# Shaping a nanobody against a DUF3052 protein

The surface covered by this nanobody, on a DUF3052 domain-containing protein from the Terrabacteria group, centres on β-strands that mix small hydrophobic side chains with polar ones. Neighbouring loops and helices add lysine and arginine.

Target sequence: MSPERVYDKPVIDKLGVFPGARVAVMGVADPDFRAALEAHTQDITDGAPLPGTDLIFLAADSLAELASLGELERALKPNGAIWVVSRKGKAATIRDVDVIGAAKAAGLVDNKVVAFSPTHTALRLVIPRARRPATARR

Starting nanobody: EVQLVESGGGVVQPGRSLRLSCAASGFDLDEYSMHWVRQAPGKGLEWIGNIMYGGRTYYNPSLKSLVTISRDDSTNTLYLQMNSLRAEDTAIYYCARVGDYDYELAYWGKGTLVTVSS

Backbone model:
């Protein structure tokens, strides 16, 4: 029994958006997401992320659209994330295993999925602890 | 707060089946890869398998024919079905979740003991 189970959390909270976060939005055009994002932060870039970005939201529905993951990762803070937003269900043109494969090739770890909207899923990619700068590695 | 509580262990005769449960709280278990791991007396940890957040399962090849991992998203509960139990399946069984920044298993339950004994 757990009446406070997190499955009822707003999508924006599941995505880890916090007040004042530096966010890059790359091809994600969902108006409900955009309104929720703007309610949390004004530090939003449309397109290529600024250095020290907390969260990158990347629309990707093909392997070609995932080719930039390594470059995007370099813009992230060490504890930041790239959310790959893709179509789900019958409209899907790539699967989570395709995104996972591209992430692994870029040296990233996939650790969480969120139902982004009725039509899209979001997969969280992070810089693994072993690749973090300084002595954070254990 | 992430919590995992295993249950369903106990003493069972060889050849029988047993289903273990793992109640998760503090997160939605269908959003993460969830794992089962066991530790036999005097041995190291042995990975049993996982269920990915898309529902796909992967198993330790040596156990693949004997175990099935499933989940019930409505109750936030992970399951391990074990069949044709043998004495060597005696172990503490743990469910675990990946950490926030790597594939390491960062959140563990306390475990449930399964003893296979005639």
């Amino acid at each position: 029994m757990s009446p406070e189970r997190v499955y009822d959390k707003p999508v924006i909270d599941k995505l880890g958006v916090f007040p004042g976060a530096r966010v890059a939005v790359m091809g994600v055009a969902d108006p409900d997401f955009r309104a929720a994002l703007e309610a949390h932060t004004q530090d939003i870039t449309d397109g290529a992320p600024l250095p020290g970005t907390d969260l990158i939201f990347l629309a990707a529905d093909s392997l070609a659209e995932l080719a930039s993951l390594g470059e995007l990762e370099r813009a992230l803070k060490p504890n930041g994330a790239i959310w790959v937003v893709s179509r789900k269900g019958k409209a899907a043109t790539i699967r989570d295993v395709d995104v996972i494969g591209a992430a692994k090739a870029a040296g990233l770890v996939d650790n969480k999925v969120v139902a982004f909207s009725p039509t899209h899923t979001a997969l969280r990619l992070v810089i693994p602890r072993a690749r973090r700068p300084a002595t954070a590695r254990r | 707060e992430v919590q995992l509580v295993e249950s369903g262990g106990g003493v069972v005769q060889p050849g029988r089946s047993l289903r273990l449960s793992c109640a998760a709280s503090g997160f939605d278990l269908d959003e993460y890869s969830m794992h089962w791991v066991r530790q036999a007396p005097g041995k190291g940890l042995e990975w049993i398998g996982n269920i990915m957040y898309g529902g796909r399962t992967y198993y330790n090849p040596s156990l693949k024919s004997l175990v099935t991992i499933s989940r019930d998203d409505s109750t936030n509960t992970l399951y391990l079905q074990m069949n044709s139990l043998r004495a060597e399946d005696t172990a503490i069984y743990y469910c675990a979740r990946v950490g926030d920044y790597d594939y390491e298993l960062a959140y563990w339950g306390k475990g449930t003991l399964v003893t296979v004994s005639s």

All structures and outcomes here are computed predictions, untested by experiment. Residues are numbered sequentially along each chain, without an antibody numbering scheme. Each variant is built from and compared with the template, the best design so far. Mutations always belong to the binder.

## Y32A and Y53S

Y32 in CDR1 rests against target K112. Y53 in CDR2 hydrogen-bonds to target D110 and covers V113 and L123. Once both are shortened, the predicted interaction is undermined, and no reliable binding pose emerges. Losing the rings probably leaves too little packing.

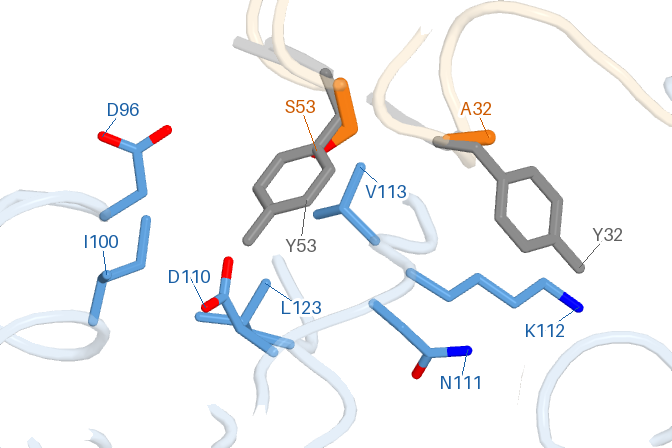
Y53S and Y32A are overlaid on the template's pose near target D110, K112 and V113, with old side chains gray, new ones orange and target residues blue. Throughout, dashed lines are the polar contacts of just the one model drawn; the text goes by what most predictions agree on, which may be fewer bonds.

## F27M, D100Y and D102M

F27 in CDR1 grazes target V6. In CDR3, the D100 backbone hydrogen-bonds to target N111 and R124, while D102 forms a salt bridge with target R129. The computed reading is a probable loss in affinity. The pose becomes uncertain, perhaps because two negative charges disappear beside arginines.

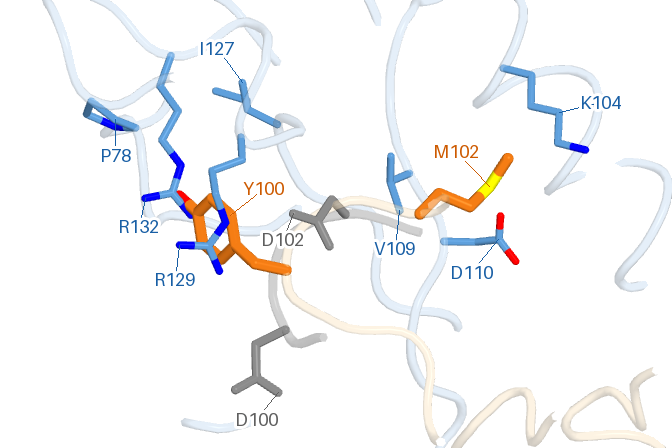
D100Y and D102M are overlaid on the template's pose near target V109, R129 and R132.

## G54V and D102N

G54 in CDR2 has no steady contact, whereas D102 pairs with target R129. As a result of these mutations, predicted affinity decreases, with no dependable pose. Asparagine cannot keep the salt bridge, and valine may strain a loop built around glycine.

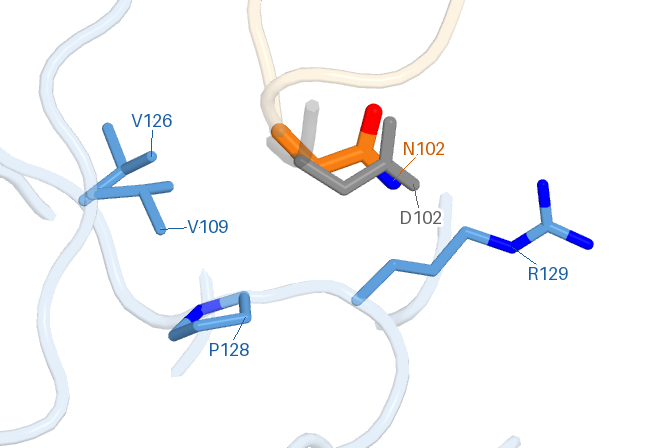
D102N is shown near target P128 and R129.

## E31D and Y32W

E31 in CDR1 forms a salt bridge with target K14 and a backbone hydrogen bond with V113. Like Y32, it also lies against target K112. If we introduce both mutations, we expect looser binding. The complex is poorly defined; aspartate may fall short of its partners, or tryptophan may crowd the strand.

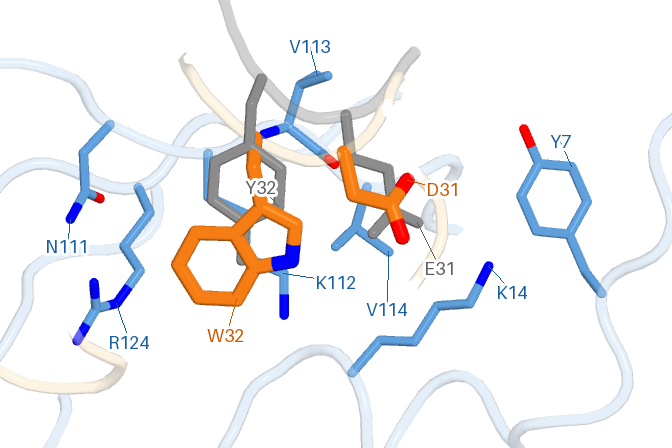
E31D and Y32W are shown near target K14, K112 and V113.

## Y53R and Y103H

Both tyrosines hydrogen-bond to target D110, and Y103 in CDR3 also covers target V109. This pair is worth a look because it impairs modelled binding. No convincing pose remains. Arginine could in principle pair with aspartate, but may replace a flat ring poorly.

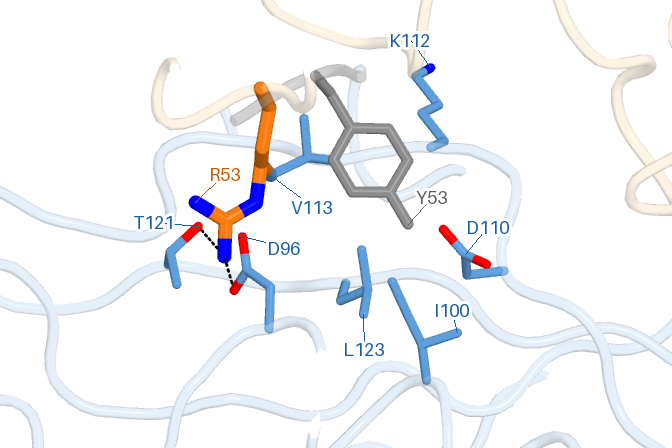
Y53R is shown near target D110, V113 and L123.

## Y32V and Y101L

Y32 contacts target K112, while Y101 in CDR3 nestles against target N79, V126 and R132. Once both become aliphatic, the predicted interaction weakens and the binder's placement is unresolved. The smaller side chains may not span the same gaps.

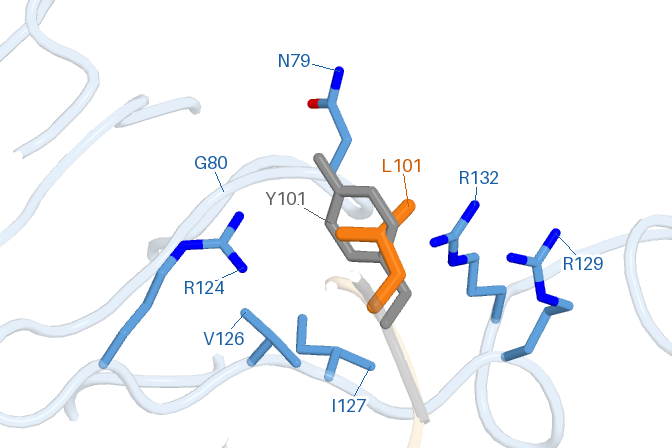
Y101L is overlaid on the template's pose near target N79, V126 and R132.

## F27W and D28V

F27 brushes target V6. Its neighbour D28 hydrogen-bonds to the backbone of target Y7 and pairs with K14. The prediction is a probable loss in affinity, without a trustworthy pose. Valine's side chain can make neither polar interaction, although tryptophan's bulk could also be responsible.

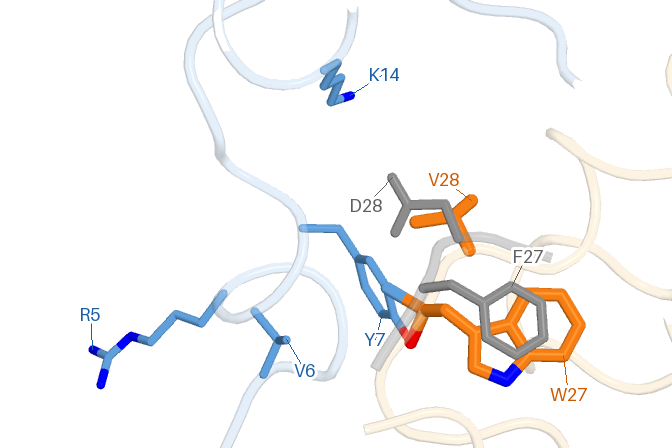
D28V and F27W are shown near target V6, Y7 and K14.

## D28I, Y32W and M52I

D28 engages target Y7 and K14, Y32 meets target K112, and M52 in CDR2 has no consistent partner. As a result of these mutations, computed affinity decreases and the pose is unclear. Removing the acid beside target K14 is again a plausible cause, though not an isolated one.

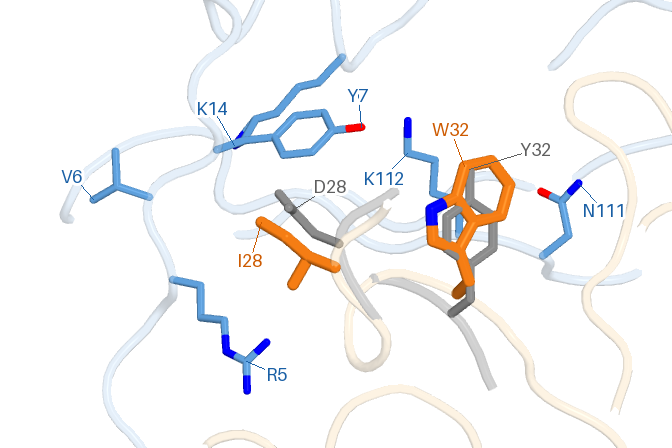
D28I and Y32W are shown near target Y7, K14 and K112.

## D30N and Y103T

D30 in CDR1 skims target V113, and Y103 contacts target V109 and D110. If we introduce both mutations, we see much tighter predicted binding. This variant replaces the starting design as the template.

N30 remains peripheral, while T103 keeps target V109 and releases D110. New backbone hydrogen bonds join binder D102 to target N111 and binder Y101 to target R132. Y101 gives up its hydrogen bonds to target N79 and R129 and its packing against V126. The smaller threonine may let CDR3 settle differently, but neutralising position 30 could also contribute.

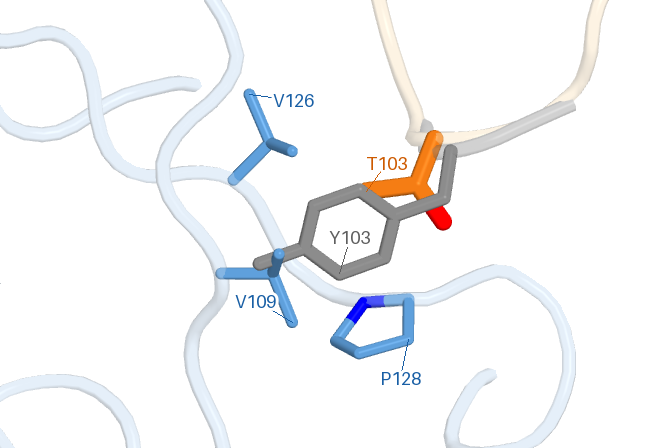
Y103T is shown near target V109, V126 and P128, with the old binder overlaid on the new pose.

## Y32D and D102L

In this template Y32 both packs against and hydrogen-bonds to target K112, while D102 engages target N111 and R129. The computed reading is a probable large loss in affinity. No clear pose survives, which suggests that an acid cannot replace the ring, that leucine suits this polar site poorly, or both.

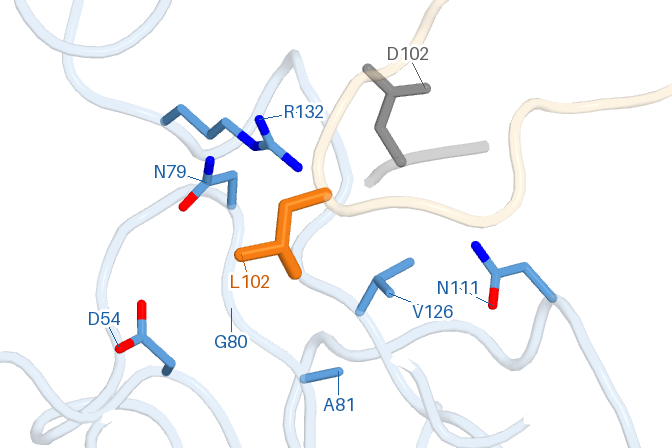
D102L is overlaid on the template's pose near target N79, N111 and V126.

## G55S and Y58K

Neither G55 nor Y58, both in CDR2, touches the target steadily. As a result of these mutations, predicted affinity increases, and both join the template. The new residues also lack steady contacts, so the interface does not explain the gain.

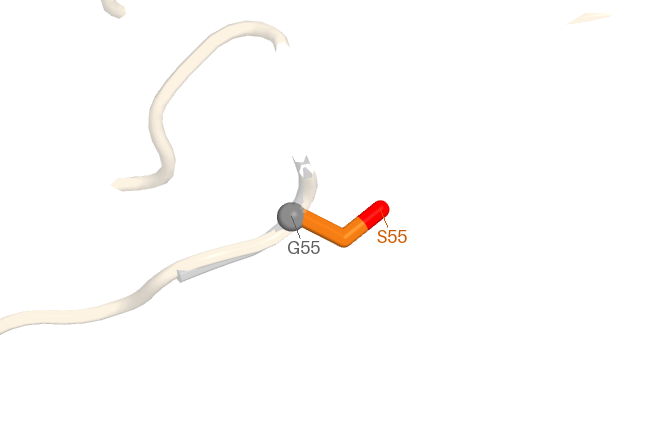
G55S is shown with no target residue close enough to draw.

## G99F and Y101F

G99 in CDR3 now only brushes target N111 and R124. Y101 lies against target N79 and R138, with its backbone bonded to R132. If we introduce two phenylalanines, we expect far looser binding. The binder cannot be placed reliably. There may be no room for a ring at 99, though the lost hydroxyl at 101 could matter too.

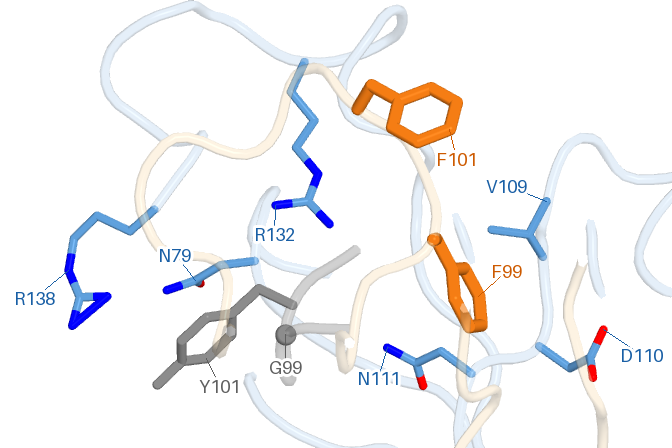
G99F and Y101F are overlaid on the template's pose near target N79, N111 and R132.

## L29I, R56T and Y101E

L29 in CDR1 has no steady contact, R56 in CDR2 grazes target V97 and I100, and Y101 meets target N79, R132 and R138. Once these mutations are made, the predicted interaction is strengthened, and all three enter the template.

E101 keeps the backbone bond to target R132 and adds a salt bridge with it, while I29 and T56 make no steady contact. Binder D100 loses its backbone bond to target R124, and D102 its salt bridge with target R129. Better charge matching with this basic surface may outweigh those losses, although no mutation is tested alone.

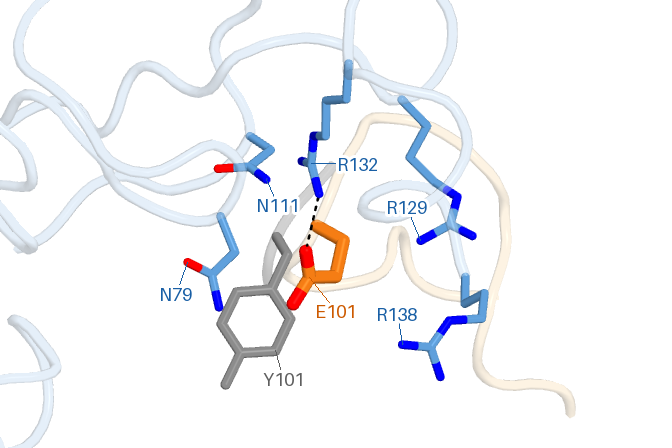
Y101E is shown near target N79, R132 and R138.

## N30W and T103F

N30 lightly touches target V113, and T103 sits against target V109. This pair is instructive because it severely impairs modelled binding. With no reliable pose, crowding is only an inference. Tyrosine fits at 103 in the starting design, so phenylalanine may instead undo the CDR3 adjustment, or tryptophan may be the obstacle.

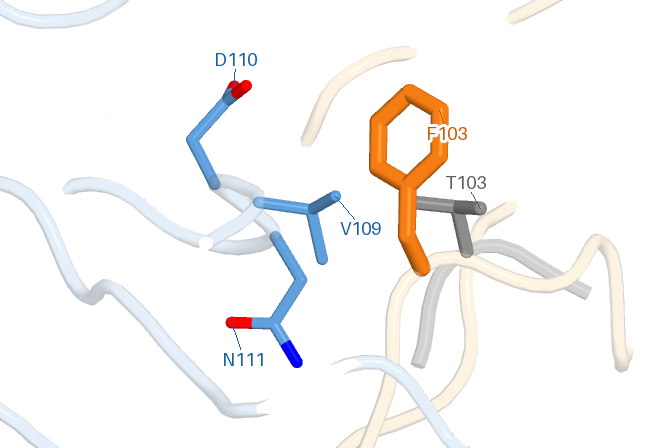
T103F is shown near target V109, D110 and N111.

## Y53F, D100N and E101Y

Y53 hydrogen-bonds to target D110, while D100 and E101 form salt bridges with target R124 and R132, respectively. Once these mutations are made, the predicted interaction is greatly undermined and the pose is undefined. Each removes a group needed for one of those bonds. Since earlier templates accommodate Y101, that reversion alone probably does not explain the result.

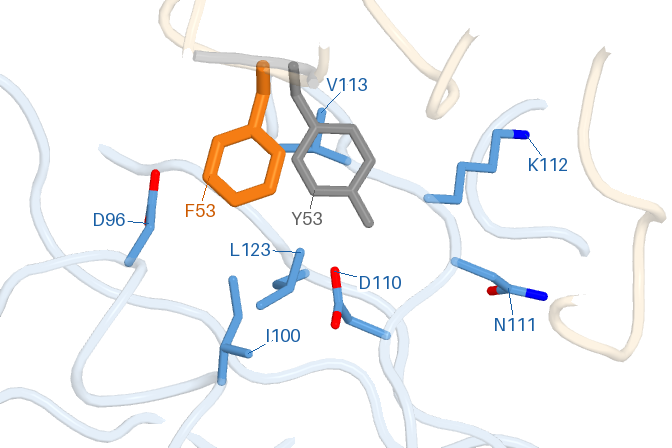
Y53F is shown near target D110, V113 and L123.

## What this target wants from a binder

The best design carries L29I, D30N, G55S, R56T, Y58K, Y101E and Y103T, and is predicted to bind far better than the start.

Final nanobody: EVQLVESGGGVVQPGRSLRLSCAASGFDINEYSMHWVRQAPGKGLEWIGNIMYGSTTKYNPSLKSLVTISRDDSTNTLYLQMNSLRAEDTAIYYCARVGDEDTELAYWGKGTLVTVSS

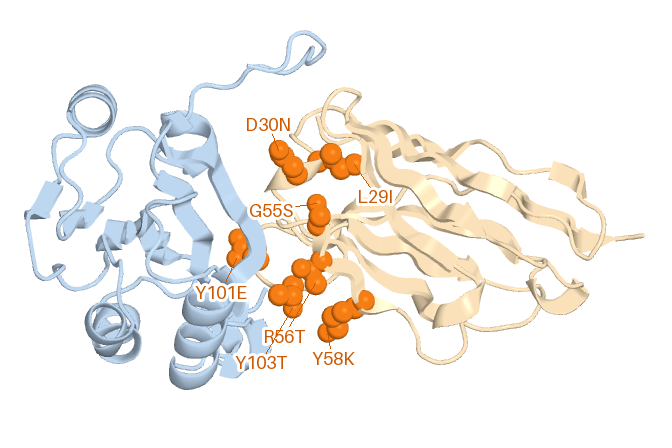
The final complex shows the target in pale blue and the binder in pale orange, with side chains that differ from the start as orange spheres.

The predictions favor acidic side chains facing the target's basic residues. In CDR1, D28 pairs with target R5 and K14, while E31 pairs with target K14 and bonds to the V113 backbone. In CDR3, D100 and E101 pair with target R124 and R132, and D102 contacts target N111, P128 and R129.

On the strands, they favor tyrosines at binder positions 32 and 53, which combine packing with hydrogen bonds to target K112 and D110. A compact threonine at 103 suffices against target V109.

Changes to avoid are stripping these acids, replacing those two tyrosines, and adding large rings at binder positions 30, 99 or 103. Because every variant combines mutations, each single-position preference remains an inference.